Q: What are the two sequences?

A: The target, a BLUF domain-containing protein from Piscinibacter: MSIVQVFYISRCDHSVTPTDVHRIVGSSQVRNRRRQVTGLLAYSGQHFAQVVEGSAAEVDGLLDSISGDPRHQQMKVLQRLEGVPRRFGNWSMHLVDSVARSDEIEKLFNTPDDSVPAATAAQLLDAIAADVHWHHADDLAPEERSRS

The starting design, a 94-residue minibinder: SEIDEDDKDLVIELISYFLQYFGLPDEIRKKYKEKLKNIGKYSKEELIQLVKEFFEDLKKNKESKKNFKFSKEDYEFMLELFMEVIEEEEEEEQ

Predicted complex (target, then binder):
Amino acid sequence: MSIVQVFYISRCDHSVTPTDVHRIVGSSQVRNRRRQVTGLLAYSGQHFAQVVEGSAAEVDGLLDSISGDPRHQQMKVLQRLEGVPRRFGNWSMHLVDSVARSDEIEKLFNTPDDSVPAATAAQLLDAIAADVHWHHADDLAPEERSRS
Amino acid sequence: SEIDEDDKDLVIELISYFLQYFGLPDEIRKKYKEKLKNIGKYSKEELIQLVKEFFEDLKKNKESKKNFKFSKEDYEFMLELFMEVIEEEEEEEQ
């Protein structure tokens, strides 16, 4: 399967609480697993920044669903890569706390779509990826997680 | 089958995520650590029951209510969505 990776930002609707964010992550884990979609969800308190990876069909279908979801406003795709290695394959979806990056993300909303440098988008994604705290295998049952 | 292994991985990811973000008592964390250690032996019905039990423990736990304001409807929605995927129902997102 050829992997498409899309990185986008959106404004978090005013009604969304931290509890709603965890509900979004949980529902995303459930639905993404069957679709072989992987990714991260960064939440800044005011924004979502999300990377998703999978087949073009599944990723594009997910983006269409998100663009119609009132919890995500002003969705703006920052980067689309095709034919790349899966980078976030350990997570159907995992939450990253990105409160510290709120001003950085807000600036990208105020930048015209065709003026966001590819390097700026890639650097933000790398920073979000570096903020990941993975406790899944180390904390619970690493021997039971073995995949043959 | 391949579906059974995917279901087990989903359960591991789901329970591990919520254990990480909920301030659950050590007793509850140890309970699910042990259940996940043995997850390779679970039938589909046992996986369903494990997830049901987990969400009931989350719903009843006072510390989880302090940290997360999941309504009863939110827990029921999550469980219902999980059951659809595990039972391979053809429902798309609603």

Q: Where is the site?

A: It centres on a target helix carrying H22, R23, V25, G26, Q29, V30, R33 and R34. Beside it lie the target's W91 to L95, running from loop into strand, and W134 to L140. Nothing here is measured in a lab: structures are computed, and each effect is judged from how a model rates the predicted interface.

Every swap is in the binder, and each variant is compared with the template, the best design so far.

Q: What does L10M/Y21L/K37L do?

A: L10, in helix 1, rests on target Q29, V30 and R33. Y21 lies against target H22 and L95, hydrogen-bonding to the L95 backbone, while K37 has no steady partner. The variant is predicted to be damaging. No reliable pose emerges; leucine's inability to make tyrosine's hydrogen bond may contribute.

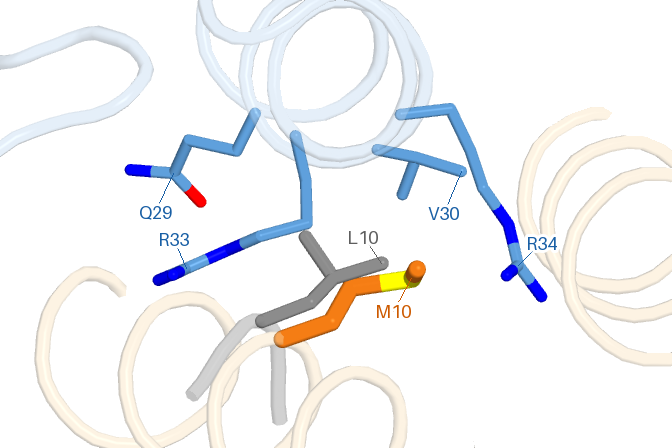
L10M near target Q29, V30, R33 and R34, with the old side chain gray, the new one orange and target residues blue. These views use one predicted model apiece and draw its polar contacts as dashes; the text counts only contacts that most of the models share.

Q: And K37E/F82L?

A: K37, in helix 2, has no lasting contact, and F82, in helix 4, only grazes target V30. This scores below the template. E37 brushes target L140, L82 holds nothing, and the binder shifts. Since neither old residue touches much, the effect may be indirect.

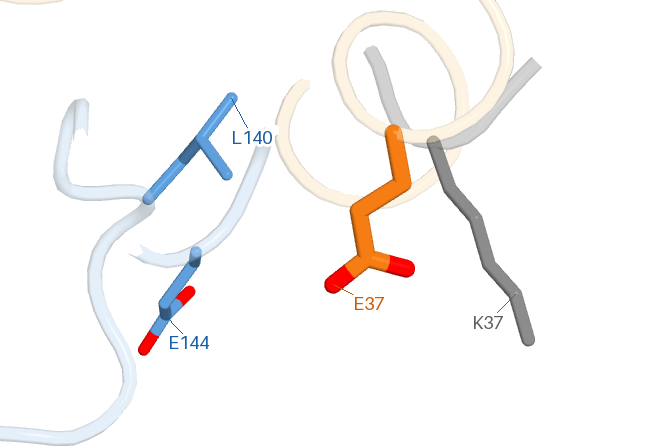
K37E near target L140 and E144, with the old binder overlaid on the new pose.

Q: What about K69Y/F77Q/L81Q?

A: The backbone of loop residue K69 bonds to target T19. In helix 4, F77 covers target R23, and L81 meets target S27, V30 and R31. The swaps are predicted to be tolerated, without gain. Y69 and Q77 make little contact, but Q81 hydrogen-bonds to target S27 and still touches V30, perhaps compensating.

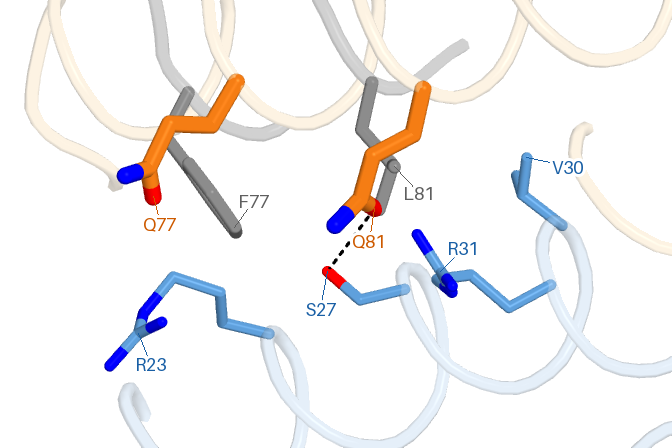
L81Q and F77Q beside target R23, S27, V30 and R31.

Q: How does E13D/K33E/L81W fare?

A: E13 sits against target Q29, W91 and S92, hydrogen-bonding to S92 and the backbones of S92 and M93. K33 touches target L140, and L81 the target's central helix. The variant scores far below the template, with no dependable pose. Aspartate, one carbon shorter, may not reach those backbones, though the other swaps could matter too.

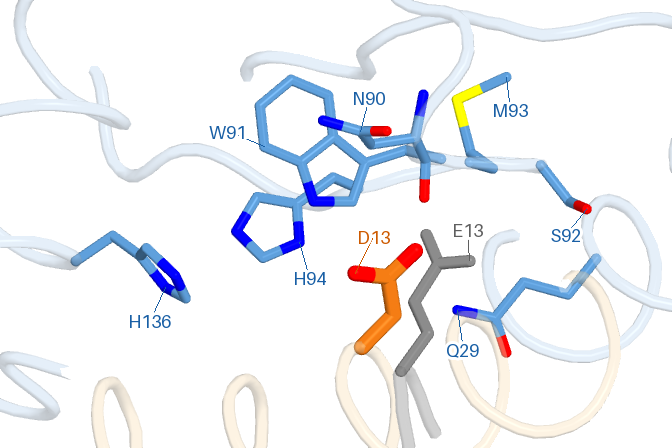
E13D beside target Q29, W91, S92 and M93.

Q: And E13D/E88P?

A: E13 holds that same network, and loop residue E88 forms a salt bridge with target R34. The pair is predicted to be severely damaging, again leaving the pose uncertain. Proline removes a charge, but E13D is common to both variants, which suggests that glutamate's reach matters.

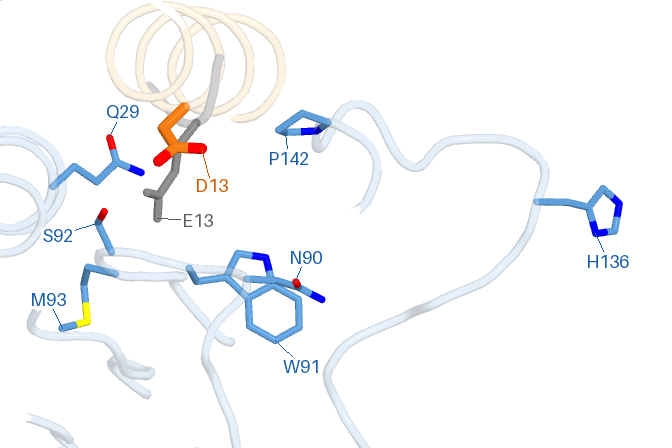
E13D with target Q29 and N90 to M93.

Q: What happens with R29W/L81I?

A: Binder R29, in helix 2, has no steady partner; L81 lies on target S27, V30 and R31. This one scores below the template. W29 reaches target H136 and I81 moves to target G26, while the binder shifts and Y21 loses its bond to target L95. The new contacts apparently fail to repay that rearrangement.

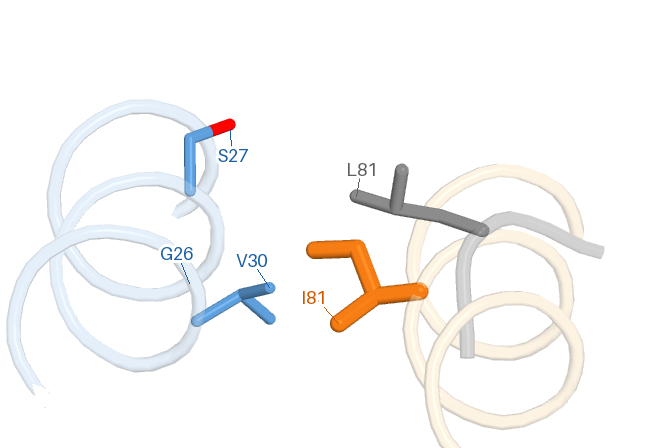
L81I near target G26, S27 and V30, with the old binder overlaid on the new pose.

Q: What of F18Y/D74W?

A: F18, in helix 1, covers target G26, and D74, in helix 4, pairs with target R23. The variant scores level with the template. In a shifted pose, Y18 hydrogen-bonds to target Q29 and W74 lies against target H22 and R23. Ring packing may stand in for the salt bridge.

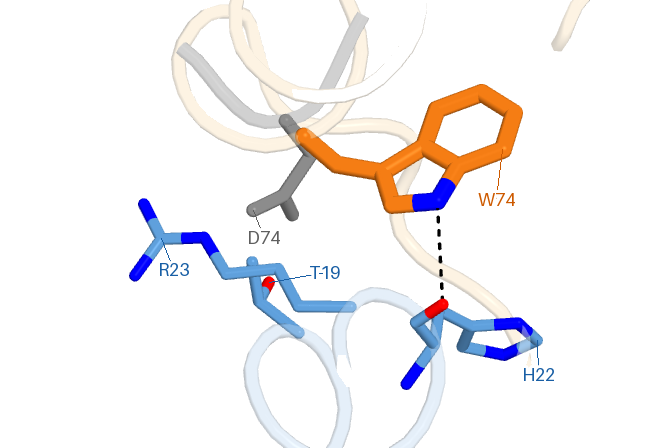
D74W near target T19, H22 and R23, with the old binder overlaid on the new pose.

Q: And L14H/Y17N/F70S?

A: L14 skims target G26, Q29 and V30. Y17 hydrogen-bonds to target H22 and touches V25, Q29 and L95, while loop residue F70 covers target T19, H22 and R23. Together the swaps are predicted to be tolerated, and the template stays. H14 bonds to target H22 and Q29, and N17 to target Q29 and the L95 backbone. Binder F18 picks up target H22, V25 and L95, possibly replacing the missing ring.

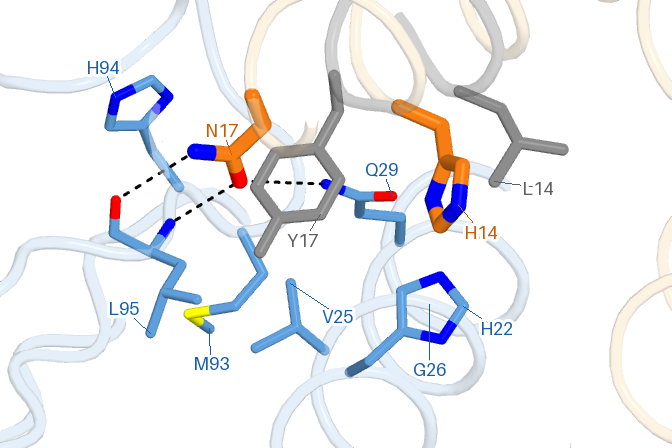
Y17N and L14H among target H22, V25, Q29 and L95.

Q: What does Y17F/R29V/K33F do?

A: Y17 lies between the target's helix and L95, bonded to target H22. Binder R29 has no regular contact, and K33 touches target L140. The variant is predicted to be advantageous and becomes the template. The pose shifts, with F17 keeping the ring's contacts and adding target G26. F33 covers target L140 and A141, while V29 has no steady partner. Nonpolar side chains plausibly suit these patches, but no single swap can take the credit.

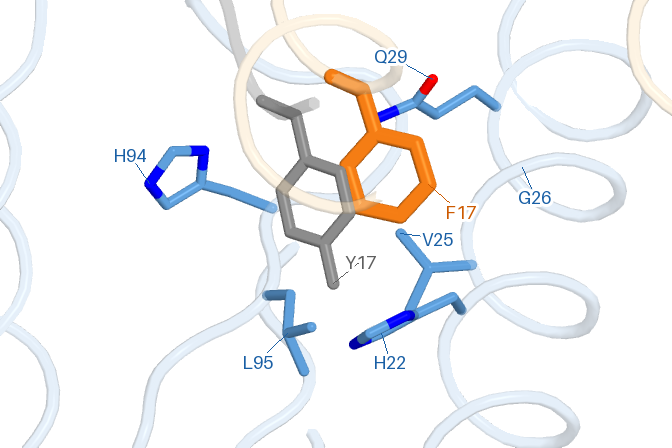
Y17F among target H22, V25, G26, Q29 and L95.

Q: What about D9G/F17W/E89W?

A: D9 forms a salt bridge with target R33, and E89 with target R34. F17 fills the space by target V25 and L95. This scores far below the new template and yields no trustworthy pose. Two charge pairs are removed, glycine can loosen a helix, and tryptophan may be too bulky; any could contribute.

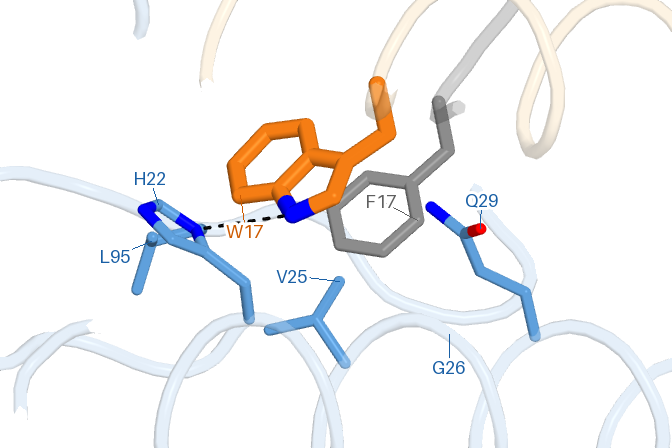
F17W among target H22, V25, G26, Q29 and L95.

Q: And D6E/E88D?

A: D6 bonds to target R33 through its backbone, and E88 pairs with target R34. Both swaps together are predicted to be tolerated, though neither is kept. E6 retains the backbone bond, while the shorter D88 loses its salt bridge, which therefore seems dispensable here.

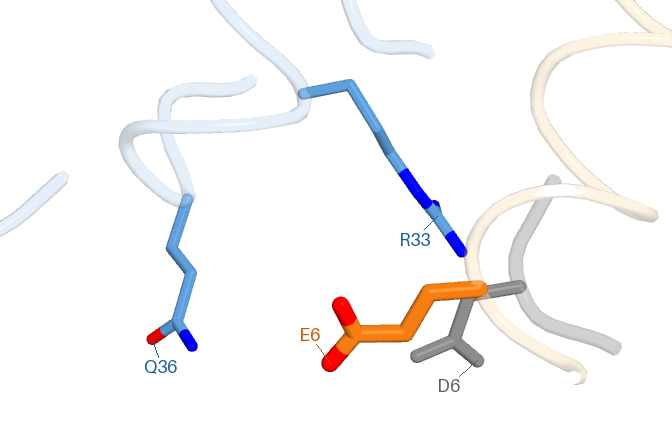
D6E near target R33 and Q36.

Q: How does Y21A/E73I fare?

A: Y21 rests on target H22 and L95, with a backbone hydrogen bond to H22; E73 hardly reaches target R23. The prediction is heavily damaging, with no convincing pose. Alanine strips away the ring, and since the Y21L variant also suffers, tyrosine looks important, although neither swap is tested alone.

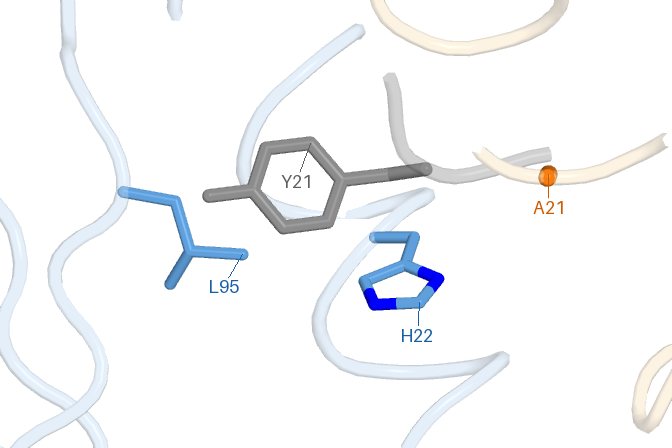
Y21A near target H22 and L95, with the variant overlaid on the earlier design's pose.

Q: What happens with F18N/F55L?

A: In this template, neither F18 nor F55, in helix 3, touches the target steadily. The variant scores far above the template and replaces it. N18 hydrogen-bonds to target H22, while L55 stays out of contact. Binder Q20 gains target W134 and the L95 backbone, and Y21 bonds to the backbone of target P18. A small polar residue may let helix 1 settle better, though L55 could help from within the binder.

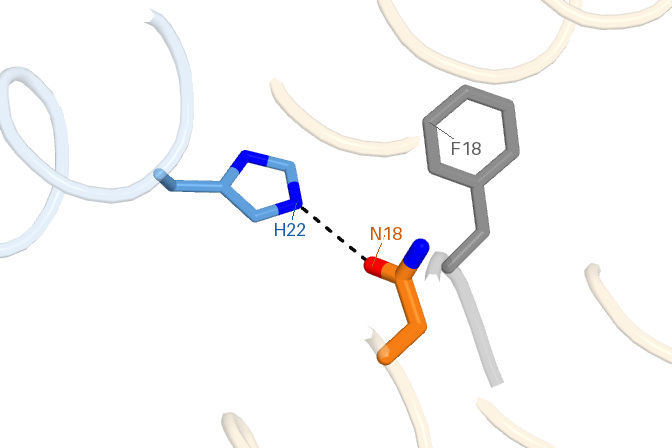
F18N beside target H22.

Q: And E5L/D6Q/F17L?

A: E5 has no stable partner, D6 grazes target R33, and F17 lies on target H22, V25 and L95. The set is predicted to be strongly damaging. L5 reaches target R147, Q6 meets target R33, and L17 keeps the same three neighbours, while binder D74 and F77 lose target H22. Leucine may fill the space less well, but the contacts do not explain so large a drop.

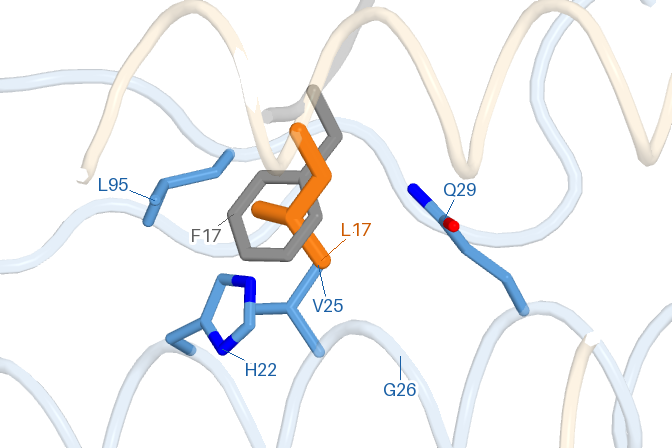
F17L among target H22, V25, G26, Q29 and L95.

Q: What of D26K/F70L?

A: Neither binder D26, in helix 2, nor F70 now has a steady target contact. The variant scores below the template. The replacements have none either, although binder Y21 loses target V21 and L36 loses target L140. The cause is unclear and probably indirect.

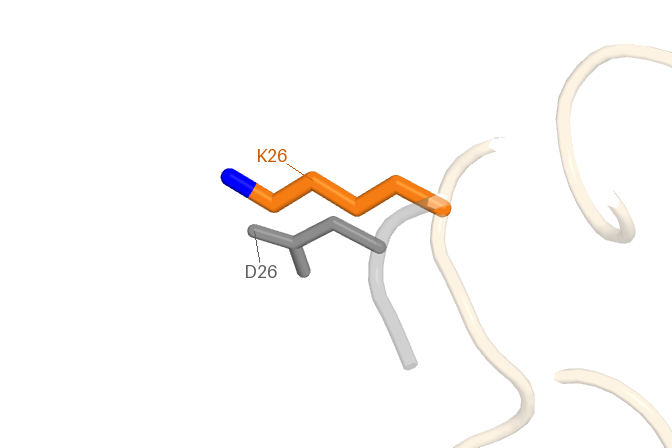
D26K, with no target residue close enough to draw.

Q: And F22L/D26K?

A: Binder F22 leans on target H22, while D26 stays clear of the target. This pair is predicted to be damaging. L22 only skims the histidine, K26 finds no partner, and binder Q20, V29 and F33 lose their packing on target W134. The missing ring may matter, as may the charge reversal shared with the previous variant.

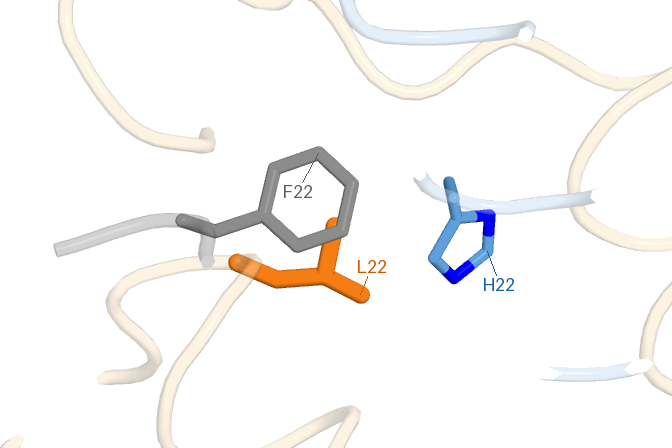
F22L beside target H22.

Q: What does D6F/F68Y/D74W do?

A: D6 brushes target R33, loop residue F68 rests on target P18, and D74 touches target H22 and pairs with R23. The result scores far below the template. F6 has no partner, W74 makes little contact, and Y68 bonds to target H22. The pose shifts, and binder Q20 loses its bond to target L95. D74W is tolerated in an earlier variant, so any harm from it probably depends on context.

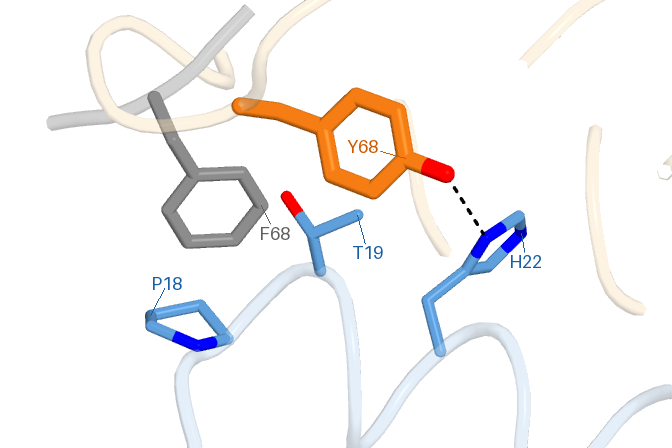
F68Y near target P18, T19 and H22.

Q: Which design is best overall?

A: The one carrying Y17F/F18N/R29V/K33F/F55L, which scores far above the start and has a confidently predicted interface: SEIDEDDKDLVIELISFNLQYFGLPDEIVKKYFEKLKNIGKYSKEELIQLVKEFLEDLKKNKESKKNFKFSKEDYEFMLELFMEVIEEEEEEEQ

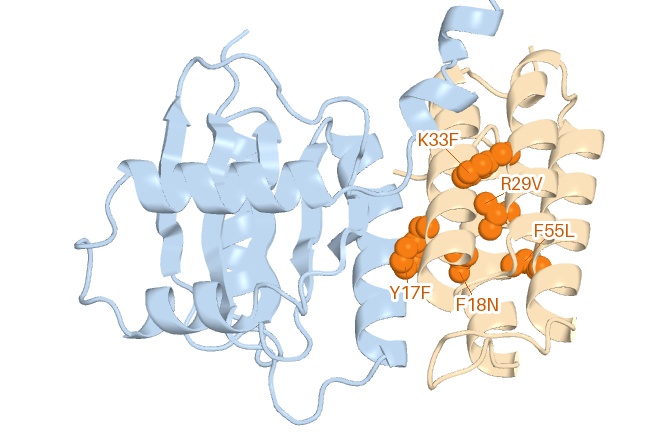
The whole final complex, with the target pale blue, the binder pale orange and side chains that differ from the start as orange spheres.

Q: What does this target want from a binder?

A: The predictions favor an interface built on helix 1. It uses glutamate at 13 to reach the target's S92 and M93 backbones, phenylalanine at 17 against target V25 and L95, and tyrosine at 21 between target P18 and L95. Polar N18 bonds to target H22, which binder F22 also covers, and Q20 bonds to target L95 and W134.

On the flanks, the binder's nonpolar V29 and F33 meet the target's W134 and L140 patch, L10, L81 and V85 cover target V30, and D74 pairs with target R23. Binder positions 6 and 88 accept conservative swaps.

The predictions argue against shortening E13, shrinking Y21 or F22, putting leucine or tryptophan at 17, and reversing the charge at 26. Each of those swaps comes with others, so these remain inferences about the modelled interface.